# Minibinder edits against a Fundulus heteroclitus TNFR-Cys domain-containing protein

Target sequence: DDRLLFLLLSVRSWLAHGITAPPTYEHTDPLTGRTVQCDRCPPGTFLRASCSSVTKSDCAPCPKGSFTELWNYIGQCLRCGICGRNQVVKKECSADSDRQCECIQGYFYRQDYDMCVRHSECPSGYGVLTRGTTTHLNPQSISSH

Starting binder: DDDDDDDDDDDDDEEILLRDIREQARQLLRFARRNARNRQARRLIRNIEEFLDELEDPGMSYEEAERHFDYFVERFRFYARRQ

A model of the two together, with the target as the first chain:
């Protein structure tokens, strides 16, 4: 049930309003108990301190090795990804963009396994066995951890 | 005197809200696993998995969890438009 998700999407769909003003989020000022609308932080930054009736949102740059690629109000940037087996860096991580990887020559990306596998010359065994040790629990990760 | 009020094990609203966020994050994760069609969406899946692991840590407040969950929802919507 997606009731909470649906409500959040309905009232915070800034895609419908993003053209006219920076997106905001709702914060309850702990000193007054009143709700205020705070500006979100731009890509490449994160929310270090919420706004109040008299102060603006305090957005800080993401530390090295971390990023935010969208307007946000999270308290910590996300850790940059690392390229996996048979991949090379296409674009390095920056404060506003996760690292992008691409397959080495001779390999293509299989979305179902989230890995690069060799073009048809050797379809059995390779990527699956090796991949299982370098990502989360399994290459195809089931619903739990 | 403070036993019943100081009972933050009541954790009434916060712990209930954290449980709800975890359930919603698990739903988002299942949906993303079934529907991811590009690498950014697969990277998001790993971010959500890491987030769920962090929610097992007693240090994350509901406010922090809500902010991260909302960000993952927006990231998923953003990447879904590009599929």
């Amino acid at each position: 049930d997606d009731r909470l998700l649906f409500l959040l999407l309905s009232v915070r769909s800034w895609l419908a309003h993003g053209i006219t003003a920076p997106p905001t989020y709702e914060h309850t000022d702990p000193l007054t108990g009143r709700t205020v609308q705070c500006d979100r932080c731009p890509p490449g930054t994160f929310l270090r301190a919420s706004c109040s009736s008299v102060t603006k949102s305090d957005c800080a740059p993401c530390p090295k090795g971390s990023f935010t690629e969208l307007w946000n109000y999270i308290g910590q940037c996300l850790r940059c990804g690392i390229c996996g087996r048979n991949q090379v860096v296409k674009k390095e991580c920056s404060a506003d963009s996760d690292r992008q990887c691409e397959c080495i020559q001779g390999y293509f990306y299989r979305q179902d396994y989230d890995m690069c596998v060799r073009h048809s010359e050797c379809p059995s065994g390779y990527g699956v066995l090796t991949r299982g040790t370098t990502t989360h629990l399994n290459p195809q990760s089931i619903s739990s951890h | 005197d403070d036993d019943d009020d100081d009972d933050d094990d009541d954790d009434d609203d916060e712990e209930i809200l954290l449980r709800d966020i975890r359930e919603q994050a698990r739903q988002l994760l299942r949906f993303a696993r079934r529907n991811a069609r590009n690498r950014q969406a697969r990277r998001l899946i790993r971010n959500i998995e890491e987030f769920l692991d962090e929610l097992e840590d007693p240090g994350m407040s509901y406010e922090e969890a809500e902010r991260h969950f909302d960000y993952f929802v927006e990231r998923f919507r953003f990447y879904a438009r590009r599929q």

All structures and binding effects described here are model predictions, not experimental findings.

## The arginines of helices 2 and 3

The binder receives R43L/F78V, and predicted binding declines sharply from that of the starting sequence, the initial working design. In binder helix 2, R43 forms a salt bridge with target D98 and a hydrogen bond to the target R79 backbone, neither of which a leucine side chain can supply. In helix 3, the smaller V78 no longer packs against target L70. The pose shifts, and either loss could contribute.

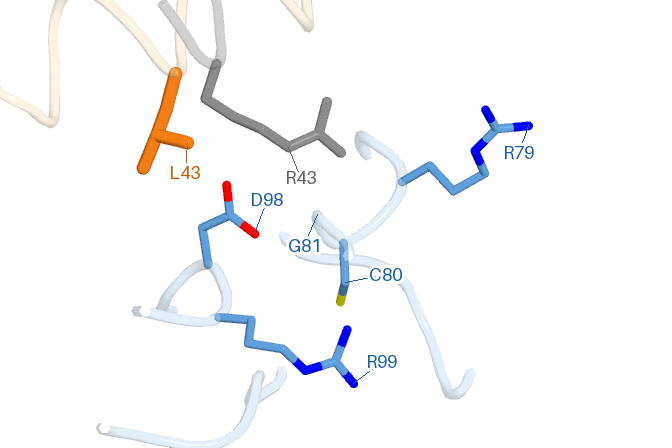
R43L near target R79, G81 and D98, with the old side chain gray, the new one orange and target residues blue. Each close-up shows one of several predicted models, with close polar atoms joined by dashes; the text goes by what most predictions agree on, which may be fewer bonds.

When R37N/R67W is assessed, it underperforms the working design in predicted binding. The binder's loop residue 37 keeps its backbone hydrogen bond to target Q111. In helix 3, W67 packs against target Y25, L47 and Y73 but loses the arginine's hydrogen bond to target S50, and the pose moves. Aromatic packing may be a poor substitute for that polar contact.

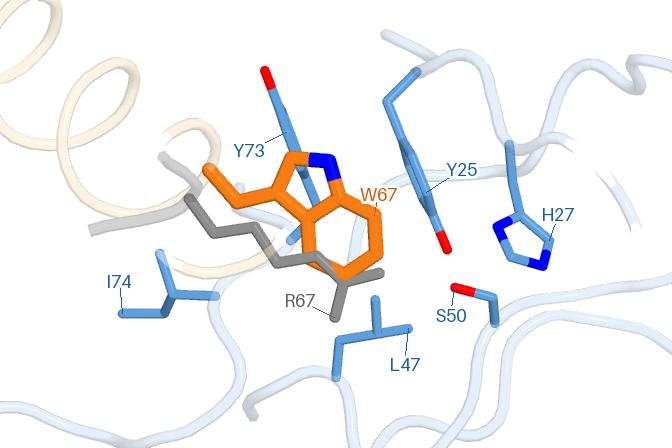
R67W among target Y25, L47, S50 and Y73.

Computationally, the R67Y/E74Q/F78M mutant binds far less favorably than the working design. These helix 3 edits replace the binder's partner for target S50, a glutamate near target R40 and a ring resting on target L70. No reliable pose emerges, so new contacts cannot be assigned.

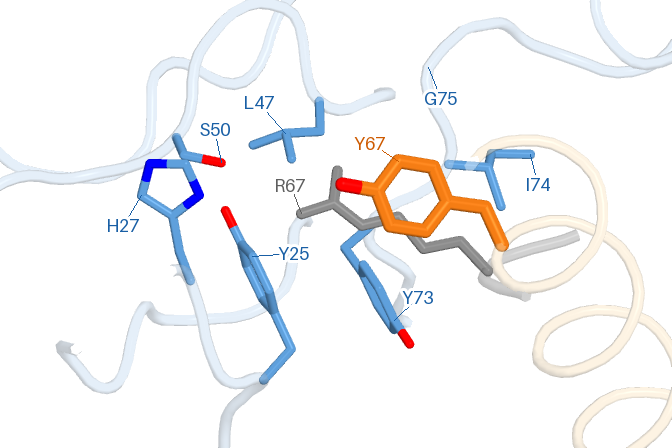
R67Y near target S50, Y73 and I74.

## The periphery and the patch around target L78

Carrying Q27F/L52R, the binder is predicted to bind worse than the working design. Neither position, in helices 1 and 2 respectively, contacts the target steadily before or after. Binder R43 nevertheless loses its bonds to target R79 and D98, suggesting an indirect effect.

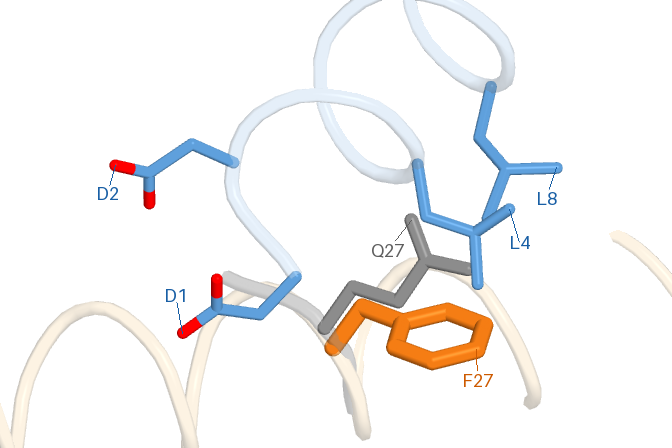
Q27F beside target D1, D2, L4 and L8.

The N47Y/Y71F mutant is modelled to bind the target less well. In helix 2, N47 only grazes target L78, whereas Y47 packs on target F67 and hydrogen-bonds to target R79, G81 and D98. In helix 3, F71 stays among target L70, I74 and L78 but loses the tyrosine's hydrogen bonds to target E69 and L70. The missing hydroxyl or the shifted pose may outweigh the gains.

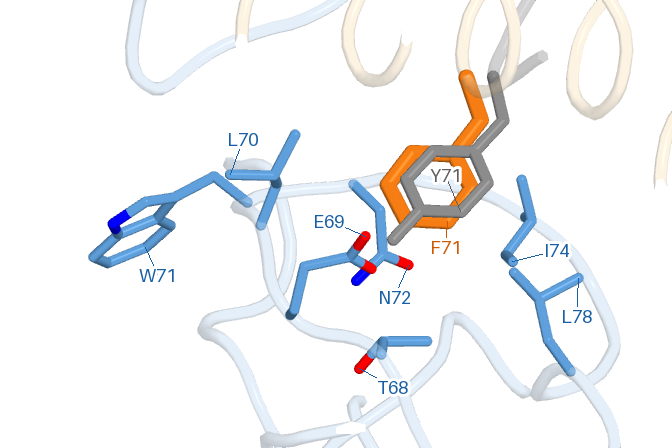
Y71F among target E69, L70, I74 and L78.

Introducing N38H/E49S/D53G brings a decline in predicted binding. Binder N38, in the loop, loses a marginal contact with target Q111, while positions 49 and 53 in helix 2 have no steady partner either way. As the pose shifts, binder R37 and R42 lose their hydrogen bonds to target Q111. Serine and glycine favor helices less than the residues they replace, which might contribute.

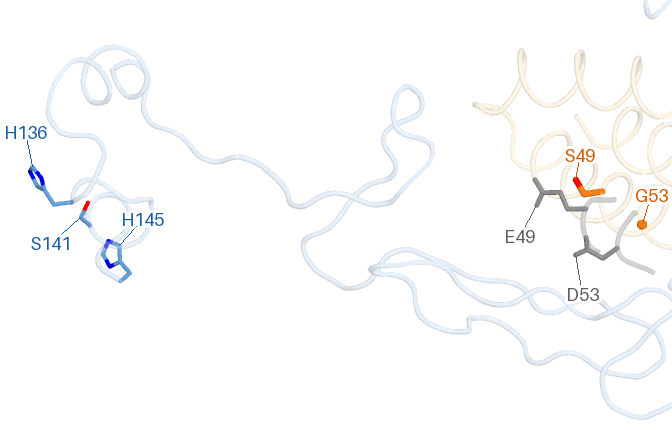
E49S and D53G with target H136, S141 and H145.

On assessment, N47D/D70Y/F72Q is predicted to perform like the working design, which is retained. Binder D47 leaves target L78 and, in helix 3, Q72 only brushes the leucine that F72 packed against. Binder Y70 loses the aspartate's hydrogen bond to target Y73. These contacts appear dispensable, at least in this combination and its shifted pose.

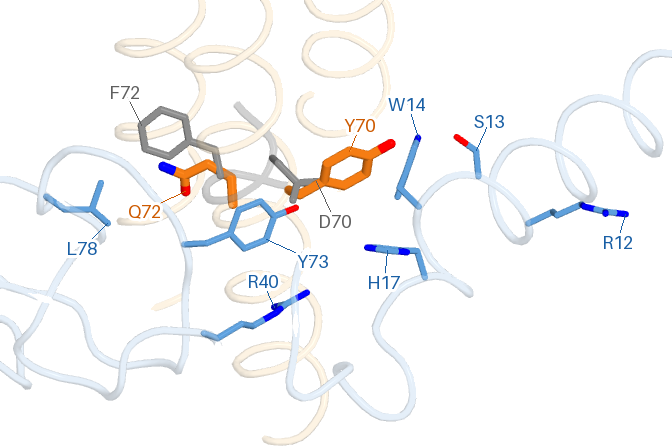
D70Y and F72Q near target R40, Y73 and L78.

## Around target Y109 and the interface edge

In the model, R19A/R39Q/N47H binds favorably compared with the working design and replaces it. Position 19, in helix 1, has no steady target contact. In helix 2, Q39 still packs on target Y109 but gives up the hydrogen bond to the target C101 backbone. Binder H47 packs on target F67 and L78 and takes over from R43 in bonding to the target R79 backbone, while R43 turns to that of target R99. This compact, polar ring plausibly helps, although no mutant isolates it.

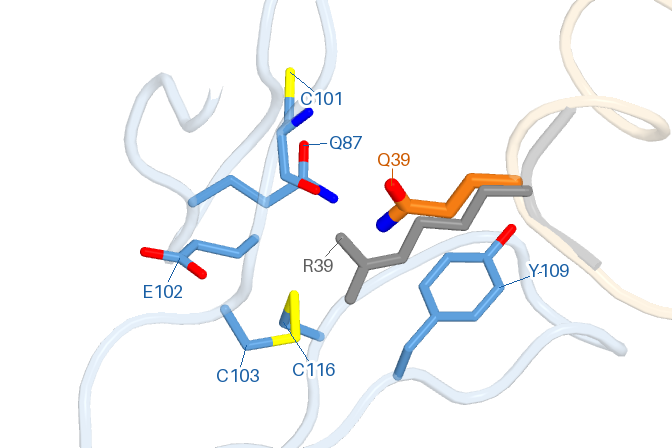
R39Q near target Q87, C101 and Y109.

With Q39R/E50V/Y79M, the binder is expected to bind worse than the working design. The restored R39 hydrogen-bonds to target Q87 and packs on target C101 and Y109. However, V50 in helix 2 loses a faint contact with target R79, and M79 in helix 3 loses the tyrosine's hydrogen bond to target E69, a plausible source of the decline.

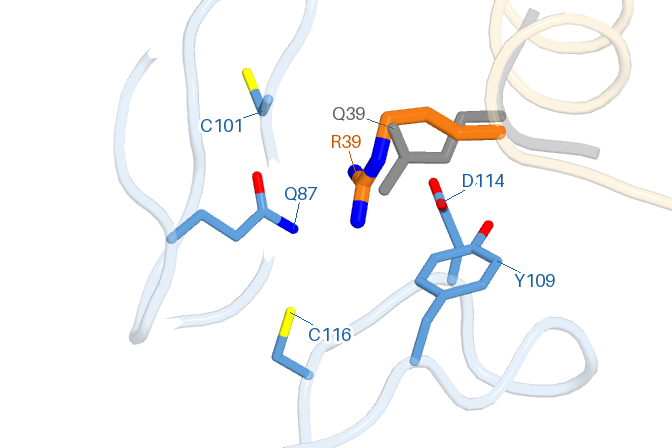
Q39R near target Q87, C101 and Y109.

The N38L/R42Y/Y62M mutant has weaker predicted binding. In helix 2, Y42 packs on target Y109 and Q111, whereas the arginine lay against target D114, an acidic neighbor that may prefer a positive charge. Binder L38 and M62 make no steady contact, and binder R37 loses its backbone bond to target Q111.

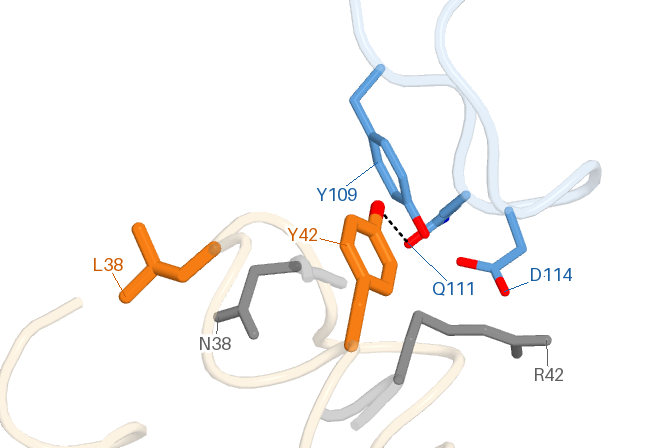
R42Y and N38L near target Y109, Q111 and D114.

The edits Q24K/R77E leave predicted binding essentially unchanged and are not kept. Position 24, in helix 1, loses a glancing contact with target R3, and position 77, in helix 3, trades one with target W14 for one with target L15. Such marginal sites appear to tolerate changes of charge.

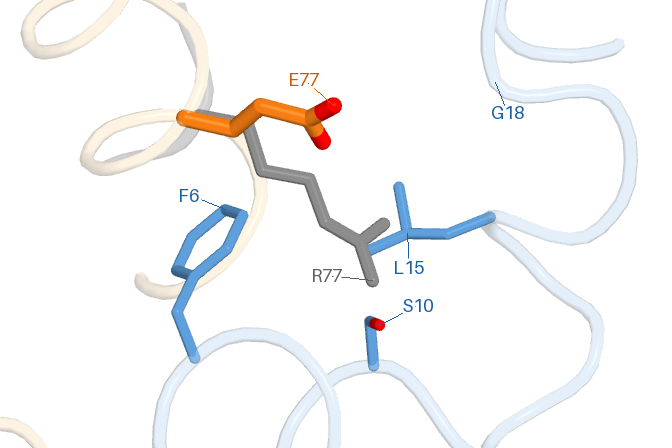
R77E near target F6, S10, L15 and G18.

## Helix 3 and the region around target D98

Assessed next, H68M/R75M outperforms the working design in predicted binding and is carried forward. In helix 3, M68 packs on target I74 and Q76 as histidine did. Binder M75 keeps only the packing against target L70, giving up target L78 and a salt bridge with target E69. Elsewhere, binder Q39 gains a hydrogen bond to target Q87. Flexible, nonpolar methionines may suit the target's leucine and isoleucine surface, but their contributions cannot be separated.

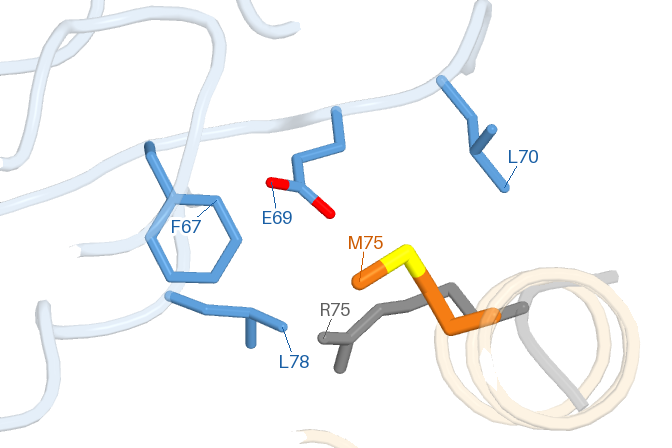
R75M near target F67, E69, L70 and L78.

Computationally, D12E/Q27G binds comparably to the working design and is set aside. Neither helix 1 position contacts the target steadily before or after, and binder F31 loses its packing on target L8 with little apparent cost.

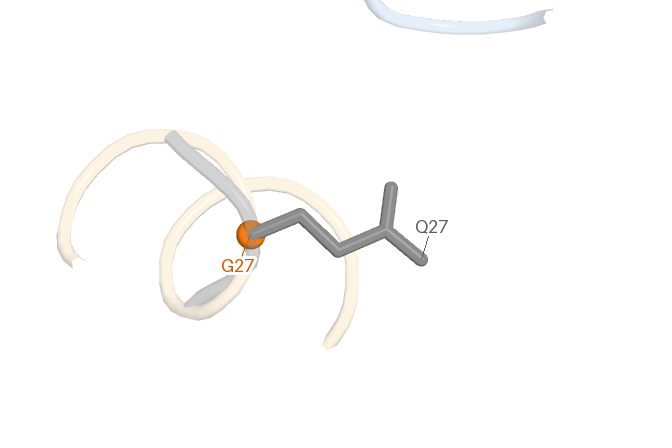
Q27G, with the old binder laid onto the new pose and no target residue close enough to draw.

Carrying R43Y/R67Q, the binder is predicted to bind far worse than the working design. Binder Y43 only skims target R99, Q100 and C101, losing the salt bridge with target D98 and the backbone bond to target R99. Binder Q67 packs on target Y73 and I74 but no longer bonds to target S50. Removing both polar anchors together probably explains the decline.

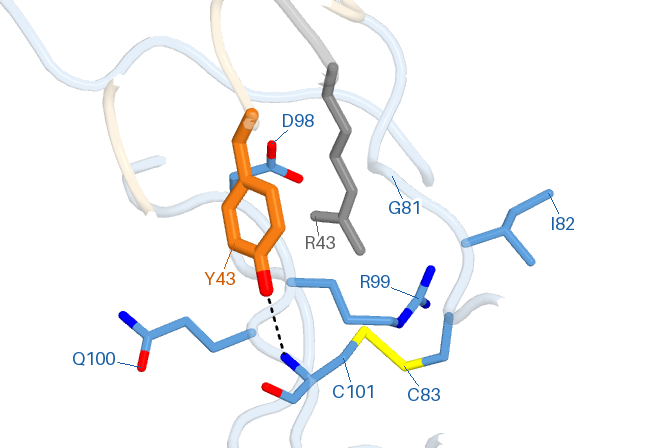
R43Y near target G81, D98, R99 and Q100.

The R34M/Q39F/R43M mutant is modelled to bind about as well as the working design, which stays. Binder M34, in helix 1, just reaches target Q111. Binder M43 keeps target G81 but loses the D98 salt bridge, while F39 exchanges a hydrogen bond for broad packing on target Q87, C101, E102, C103, Y109 and C116. In the shifted pose this may compensate, so R43 is not indispensable.

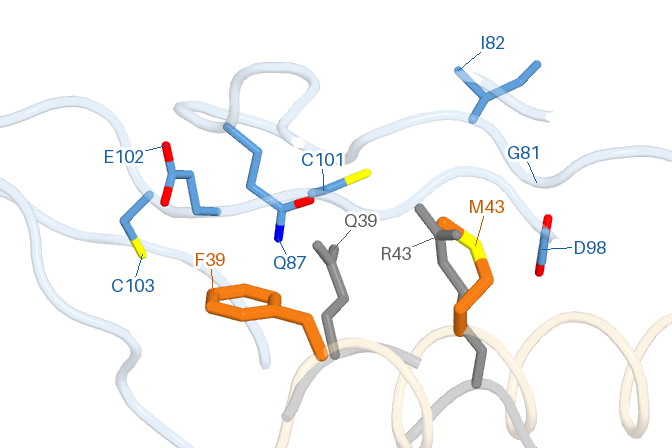
Q39F and R43M near target G81, Q87, D98 and C101.

The binder receives R37Q/M68I/Y79W, and predicted binding falls steeply. In the loop, Q37 gains a backbone bond to target Q111, and in helix 3, I68 keeps the methionine's partners, target I74 and Q76. The bulky W79 loses both packing and hydrogen bonding with target E69, again suggesting a role for the tyrosine hydroxyl. The pose also shifts, taking binder R43 away from target G81 and R99.

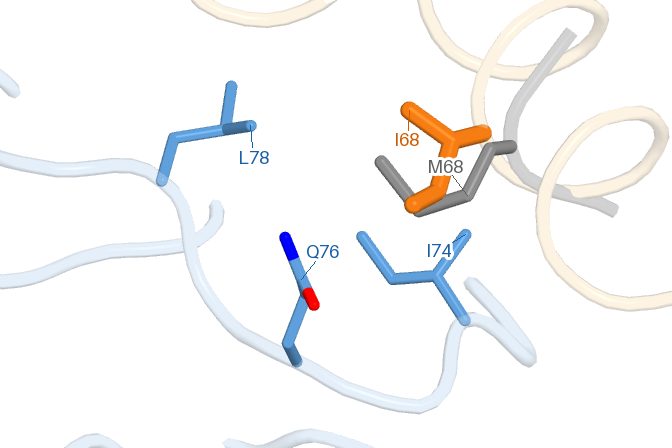
M68I beside target I74, Q76 and L78.

## The interface as a whole

The best design carries R19A/R39Q/N47H/H68M/R75M and is predicted to bind better than the start, with a confidently modelled interface.

Final binder: DDDDDDDDDDDDDEEILLADIREQARQLLRFARRNARNQQARRLIRHIEEFLDELEDPGMSYEEAERMFDYFVEMFRFYARRQ

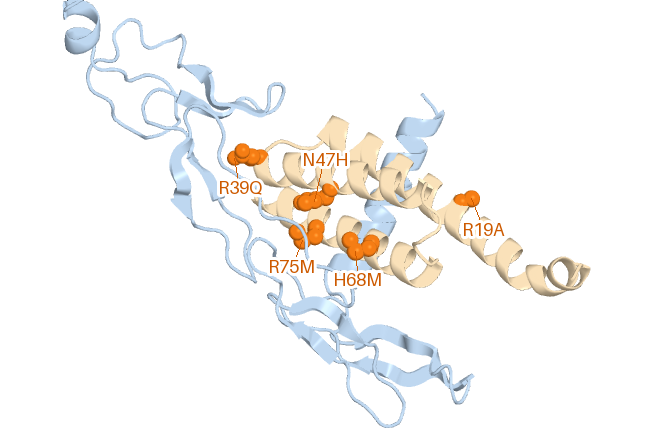
The final complex, with the target pale blue, the binder pale orange and side chains that differ from the start as orange spheres.

The predictions favor a helix 3 that covers target L70, I74 and L78 with aromatic and nonpolar side chains: Y71, F78, M68 and M75. Binder Y71 and Y79 add hydrogen bonds to target E69, and R67 adds one to target S50. Along helix 2, they favor arginines at 42, 43 and 46 facing target D114 and D98, histidine at 47 against target L78 and R79, and glutamine at 39 beside target Q87 and Y109, where phenylalanine may also serve.

The predictions discourage replacing binder R67, Y71, F78 or Y79, or removing R43 without new packing elsewhere. Edits without steady target contacts can also disturb the pose. Because every mutant combines edits, these preferences for individual positions remain inferences.